Shaping a minibinder against an HPr domain-containing protein

The surface we are looking at belongs to an HPr domain-containing protein from Bacillaceae. It is mostly helical, with some loop and strand, and it presents methionine, leucine, valine and proline side chains alongside polar and positively charged ones. A 70-residue minibinder covers it with its first, third and fourth helices and a loop.

The target's sequence: MKEIMSANVIILNKFNMKKMLEIYQTAKQFKGSTYLYCRHRAVDAENLPKLVSFLLTLESGSMVKIIAEGEDVSKHLDGIQSICTSDISLMQKSKKHFLNTSETFQI

The starting binder: SEDDRAAEALGRLQNNSPEMERLFRRYRRGELSMTQLIAESLRVMRRQSKDPEERRLAAEALRVLEAAQQ

This is the structural model for those sequences.
Amino acid sequence: MKEIMSANVIILNKFNMKKMLEIYQTAKQFKGSTYLYCRHRAVDAENLPKLVSFLLTLESGSMVKIIAEGEDVSKHLDGIQSICTSDISLMQKSKKHFLNTSETFQI
Amino acid sequence: SEDDRAAEALGRLQNNSPEMERLFRRYRRGELSMTQLIAESLRVMRRQSKDPEERRLAAEALRVLEAAQQ
């Protein structure tokens, strides 16, 4: 069953390179997709140079939206939260949505 | 540009060491792409970090970047 969830965080502190690489590894190992959005910029967390460049330019006070789609999305977002605990606000997660229905087809 | 801002942030993150200053100048002259600048900073991290986990993460990231150049 494929799930989708978004989360908003406020950036409190700069990420060091170790944390950026940990976010990358978490996204790479996740069974699904992870996207980050800030203002008009978006990045696929599995694109390493783009992810690092995106994270390097985040300023304190920026709101970042994370969108996860795949298996166990809430657990995946919790994993990202744990990497960044001191650098972000508490993650404000959306309701979980399920992408598992023949009922969604309508004309 | 966004790449120019990222490059400046990377320099500050690495404490503006003389090695990073030389890398940043090469980037500014167009001799390195942003991806190449990231790769060079990871090589510094792999070589100089006292944290074994940082060295491991840097090594794995470099393998990914180098494979993409193939």

All the structures and binding outcomes here are computed by a model, and none is measured. Each step makes one mutation in the template, the best binder so far, and the mutation is carried forward only if it improves on that template.

1. Does alanine in place of Leu13 impair binding to the target? Yes, predicted binding is severely impaired. The leucine, on the binder's first helix, rests against the target's Asn16 and Met17, and with alanine the binder cannot be placed reliably. A lone methyl group is probably too short to reach them.

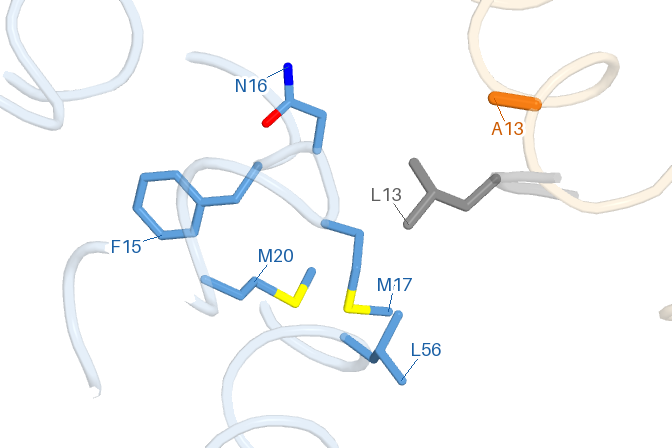
Alanine (orange) in place of Leu13 (gray), laid onto the earlier design's pose, with target Phe15, Asn16, Met17, Met20 and Leu56 in blue. The close-ups each come from a single predicted structure, whose polar contacts are dashed; the text follows the consensus of the predictions, so the two can differ.

2. Compared with the template, does phenylalanine in place of Leu10 improve binding? No, predicted binding declines sharply. This first-helix leucine meets the target's Leu56, whereas the variant finds no convincing position. Both side chains are hydrophobic, so the likely trouble is the ring's size and shape.

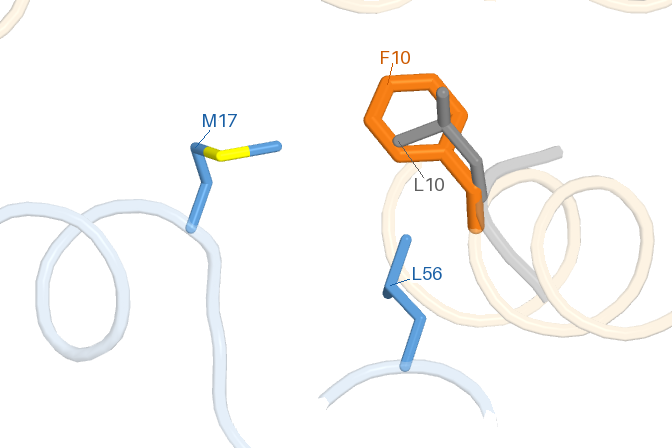
Phenylalanine in place of Leu10, with target Met17 and Leu56.

3. Where does glycine in place of Leu13 stand relative to the template? Far behind in predicted binding. No side chain remains to meet the target's Asn16 and Met17, and the binder's placement becomes uncertain. Glycine's flexibility may also loosen the helix.

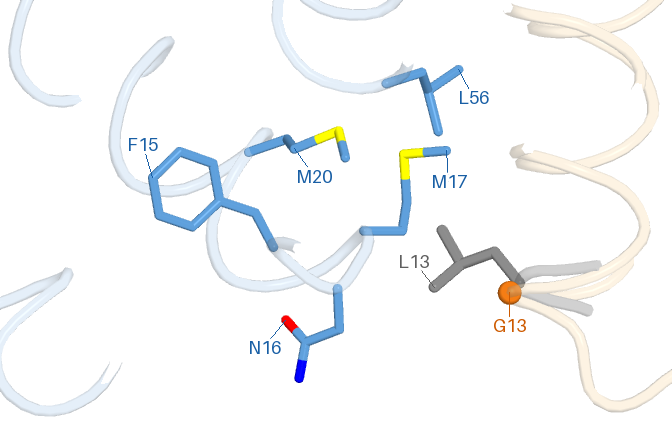
Glycine in place of Leu13, with target Phe15, Asn16, Met17, Met20 and Leu56.

4. Is the variant with lysine in place of Glu2 worse at binding than the template? Yes, it is predicted to be much worse. The glutamate, early in the first helix, forms a salt bridge with the target's Arg41. Lysine still lies against that arginine, but presumably turns attraction into repulsion.

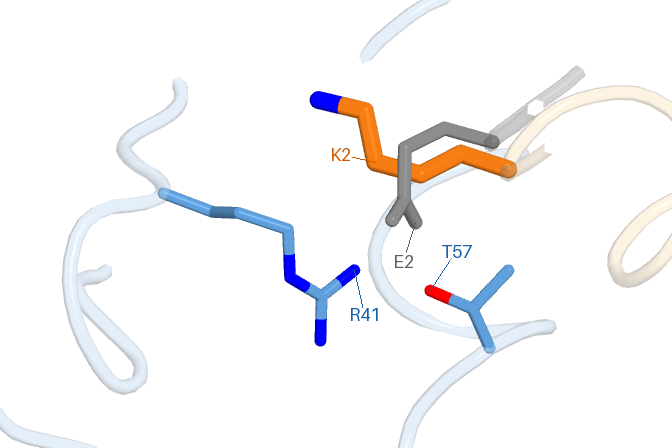
Lysine in place of Glu2, with target Arg41 and Thr57.

5. Does serine in place of Leu42 impair binding? Yes, modelled binding suffers badly. From the third helix, leucine nestles against the target's Met17 and Leu21; with serine, no dependable complex emerges. A small polar group seems a poor cover for these greasy side chains.

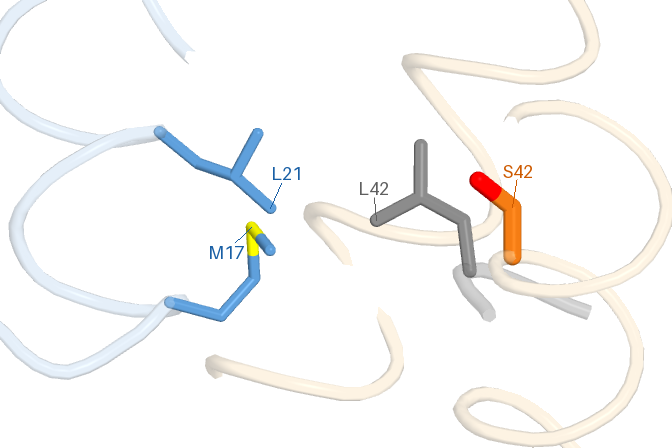
Serine in place of Leu42, laid onto the earlier design's pose, with target Met17 and Leu21.

6. Does phenylalanine in place of Leu57 improve on the template? No, computed binding falls steeply. The fourth-helix leucine sits against the target's Leu21, while the variant has no trustworthy bound arrangement. A rigid, flat ring may not fit where a branched side chain does.

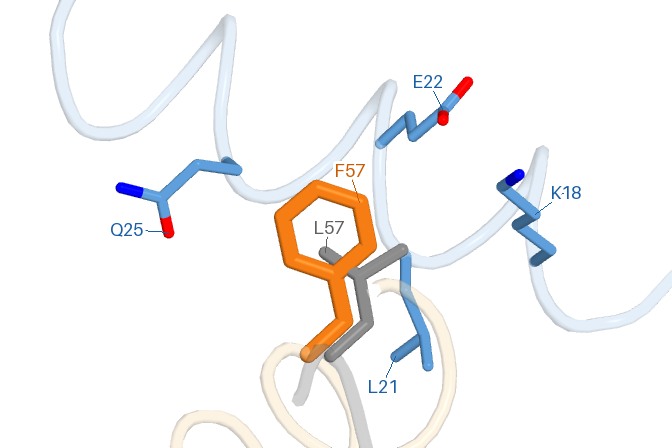
Phenylalanine in place of Leu57, with target Lys18, Leu21, Glu22 and Gln25.

7. Where does alanine in place of Thr35 leave us? About level with the template in predicted binding, so threonine stays. Either residue at this third-helix position touches the target's Pro49, which suggests that threonine's hydroxyl adds little.

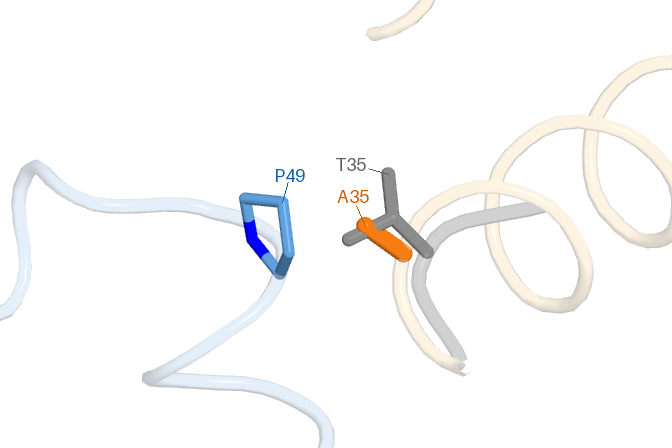
Alanine in place of Thr35, with target Pro49.

8. Is the binder worse with leucine in place of Ala9? Yes, it is expected to bind far less well. Alanine on the first helix already touches the target's Leu56, and leucine leaves the binding position unresolved. There is probably too little room for a larger side chain.

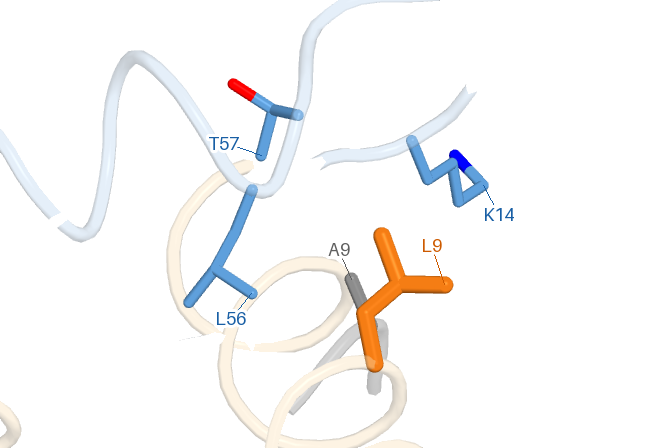
Leucine in place of Ala9, with target Lys14, Leu56 and Thr57.

9. Does asparagine in place of Leu13 harm binding? Yes, the predicted loss is large. Asparagine gives up leucine's packing with the target's Asn16 and Met17, instead touching Leu56 and hydrogen bonding to the backbone of Phe15. The binder's Ala6 also parts from target Leu56. The new bond apparently cannot repay what this short polar side chain gives up.

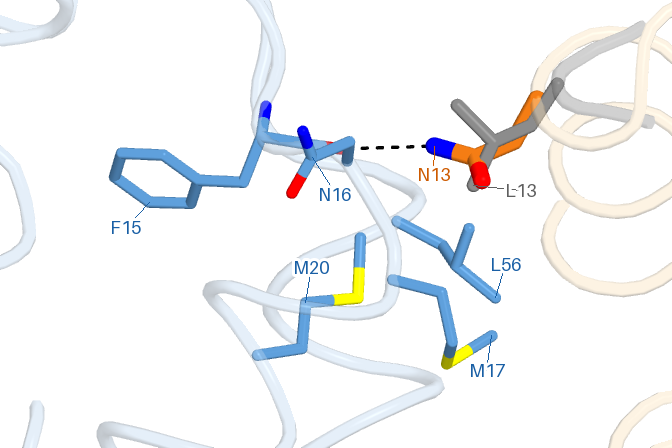
Asparagine in place of Leu13, with target Phe15, Asn16, Met17, Met20 and Leu56.

10. Set beside the template, does isoleucine in place of Ala61 give better binding? No, modelled binding is far weaker. This fourth-helix alanine only grazes the target's Leu21 and Leu48, yet with isoleucine the binder has no clear placement. The gap may be too tight for a branched side chain.

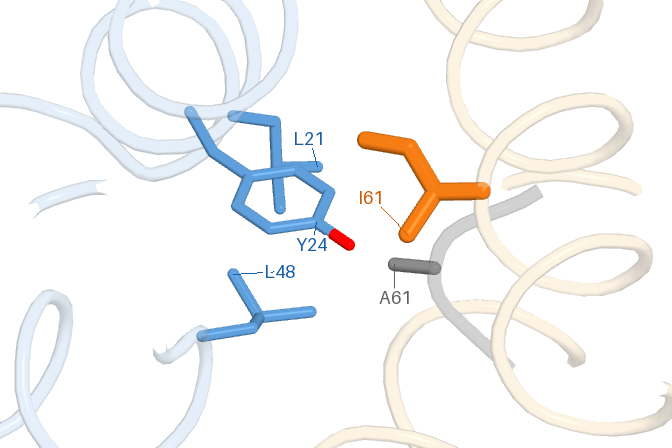
Isoleucine in place of Ala61, with target Leu21, Tyr24 and Leu48.

11. Where does aspartate in place of Glu54 rank against the template? A long way behind in computed binding. The fourth-helix glutamate lies against the target's Lys18, and aspartate yields no reliable complex. Since the charge is unchanged, the cause may be shorter reach or aspartate's poorer fit to a helix.

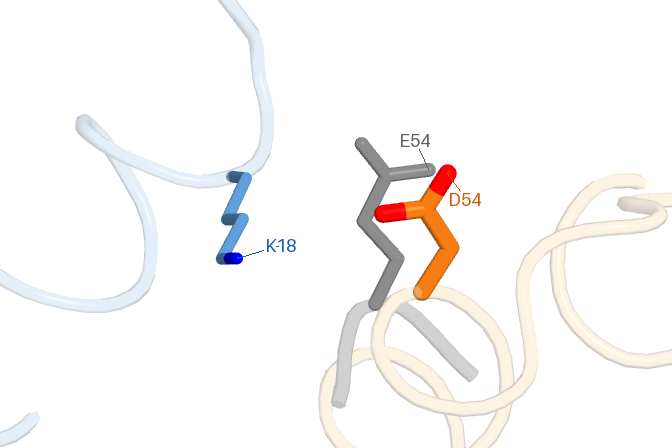
Aspartate in place of Glu54, with target Lys18.

12. Is the variant with tyrosine in place of Glu2 a worse binder? No, it is predicted to be better, and it becomes the template. The salt bridge with the target's Arg41 goes, but tyrosine lies against Arg41, Ser53 and Thr57 and hydrogen bonds to the backbone of Ser53 and Phe54. A broad ring tipped with a hydroxyl seems to suit this site better than a charge does.

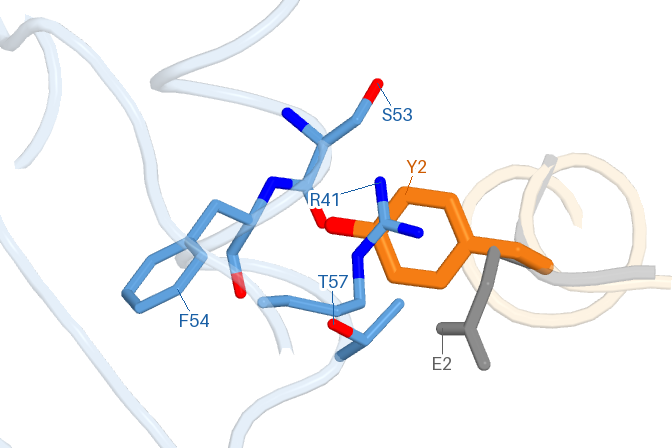
Tyrosine in place of Glu2, with target Arg41, Ser53, Phe54 and Thr57.

13. Does leucine in place of Tyr2 impair binding? Yes, predicted binding drops far below the new template's. Leucine still meets the target's Arg41 and Thr57, but loses the packing with Ser53 and the backbone hydrogen bonds. The binder's Val64 also leaves target Leu48. Hydrophobic bulk alone appears unable to replace tyrosine's reach and hydroxyl.

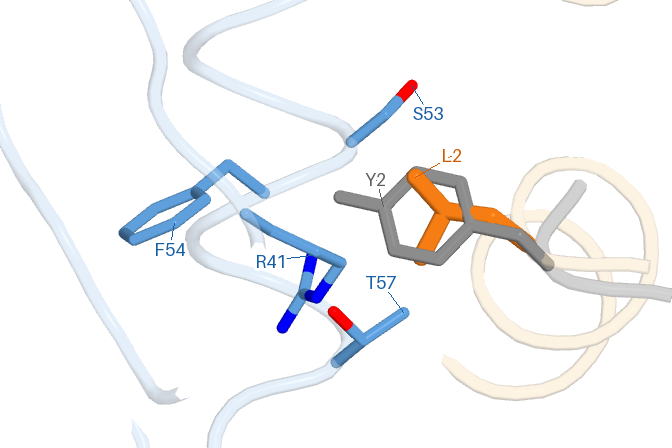
Leucine in place of Tyr2, with target Arg41, Ser53, Phe54 and Thr57.

14. Compared with the template, is binding improved by glutamate in place of Ala61? No, it is predicted to decline greatly. Alanine skims the target's Leu21 and Leu48, while glutamate leaves the complex ill defined. As with isoleucine, crowding is plausible, perhaps compounded by a charge beside leucines.

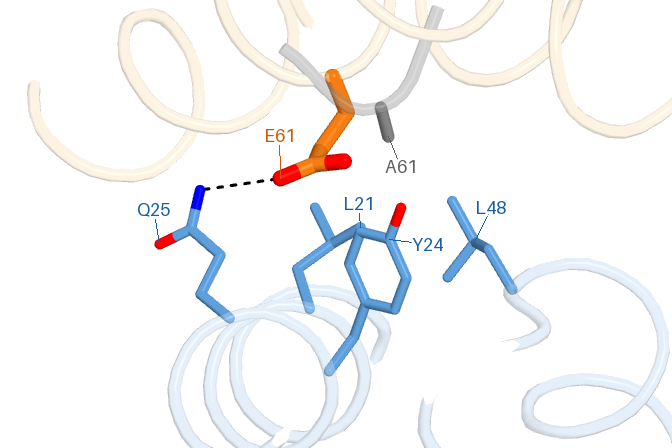
Glutamate in place of Ala61, with target Leu21, Tyr24, Gln25 and Leu48.

15. How does leucine in place of Ser41 stand against the template? Far behind in modelled binding. Serine on the third helix hardly reaches the target's Met17. Leucine does pack there, and the binder's Tyr2 gains a hydrogen bond to target Arg41. However, the binder's Leu13 and Leu42 both lose Met17, and Leu13 also loses target Asn16, so the newcomer seems to displace its neighbours.

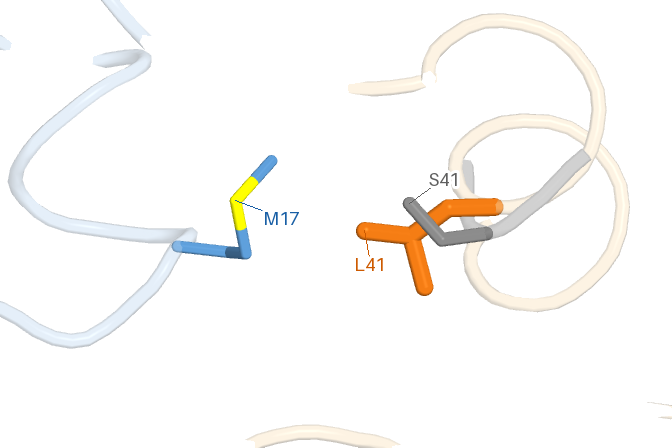
Leucine in place of Ser41, with target Met17.

16. Is binding worse with proline in place of Gln14? Yes, the prediction is much worse. Glutamine only brushes the target's Met17; proline keeps no lasting contact, and the binder's Val64 loses target Leu48. Proline lacks the backbone hydrogen that helices use for bonding, so it may distort the first helix.

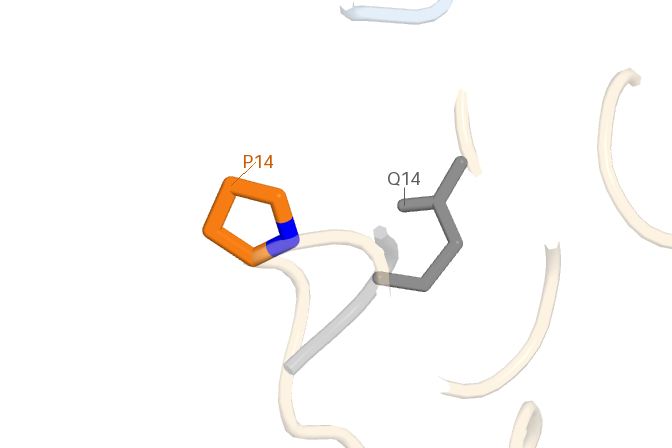
Proline in place of Gln14, with the old binder laid onto the new pose and no target residue near enough to draw.

17. Does tryptophan in place of Ala58 weaken binding? Yes, predicted binding is weaker. The fourth-helix alanine grazes the target's Leu21, and tryptophan only grazes Leu21 and Met17. Around it, the binder's Asp51 loses its salt bridge to target Lys18, Glu53 leaves that lysine, and Leu42 leaves target Leu21. In exchange, the binder's Leu57 reaches Lys18, Ala61 meets Leu21, and Tyr2 hydrogen bonds to target Arg41. The large ring seems to rearrange the interface at a net cost.

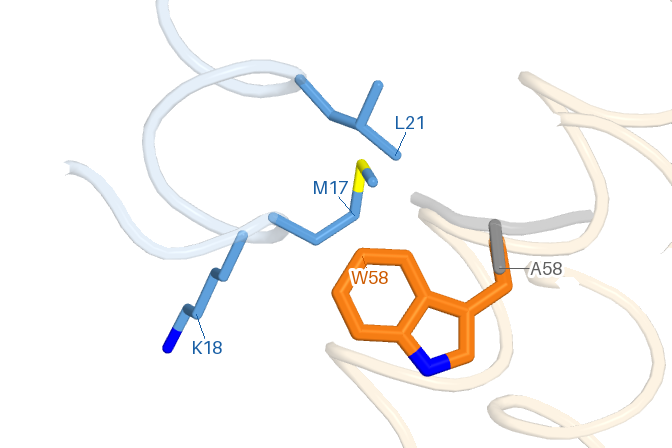
Tryptophan in place of Ala58, with target Met17, Lys18 and Leu21.

18. Does tyrosine in place of Phe24 improve on the template? Yes, predicted binding improves, and the mutation joins Tyr2 in the template. Neither ring, on the binder's second helix, makes sustained contact with the target, so the contacts do not explain the gain.

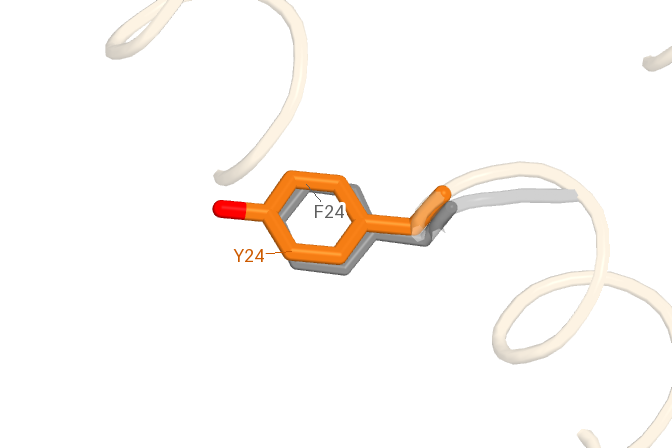
Tyrosine in place of Phe24, with no target residue near enough to draw.

19. Where does glutamine in place of Leu13 stand relative to the template? Roughly level in predicted binding, so leucine stays. Glutamine keeps contact with the target's Asn16 and trades Met17 for a hydrogen bond to the backbone of Phe15. The binder's Tyr2 gains a hydrogen bond to target Arg41, while its Glu60 loses one to target Gln25. Being longer than asparagine may let glutamine bond to the backbone without leaving Asn16.

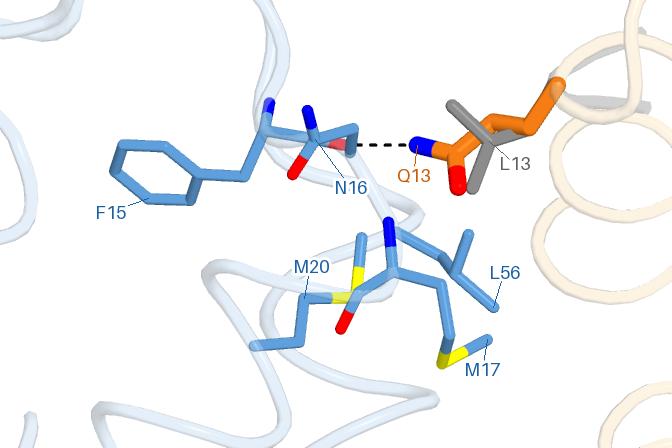
Glutamine in place of Leu13, with target Phe15, Asn16, Met17, Met20 and Leu56.

The best design overall carries tyrosine in place of Glu2 and tyrosine in place of Phe24. It is predicted to bind far better than the starting binder, with a confidently modelled interface.

Its sequence: SYDDRAAEALGRLQNNSPEMERLYRRYRRGELSMTQLIAESLRVMRRQSKDPEERRLAAEALRVLEAAQQ

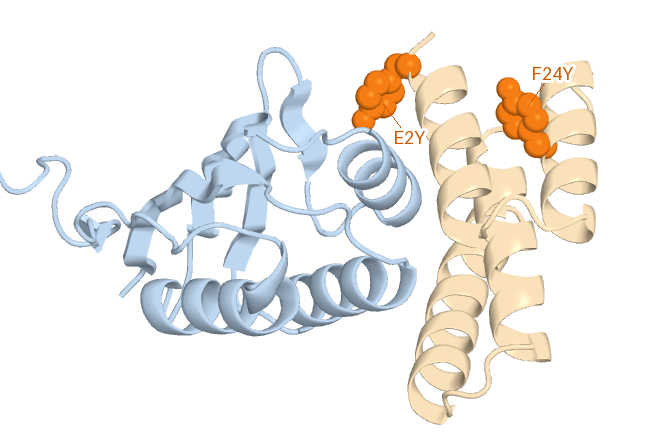
The whole final complex, with the target pale blue, the binder pale orange and the side chains that differ from the start as orange spheres.

What, then, does this target want from a binder? The predictions favor a closely fitted hydrophobic centre, with binder Ala9 and Leu10 on target Leu56, binder Leu42 on target Met17 and Leu21, and binder Leu57 on target Leu21. Binder position 13 seems to need reach, which either leucine or glutamine supplies. Position 2 does best with tyrosine, which combines packing with hydrogen bonds to the target's backbone, and position 54 with glutamate beside target Lys18. Tyrosine is also favored at binder position 24, for reasons unseen, while position 35 accepts threonine or alanine.

The predictions disfavor shrinking the binder's Leu13, Leu42 or Glu54, putting phenylalanine at positions 10 or 57, and placing lysine or leucine at position 2 or proline at position 14. They also disfavor the larger side chains tried at the binder's Ala9, Ser41, Ala58 and Ala61, where staying small probably lets the surrounding residues settle against the target.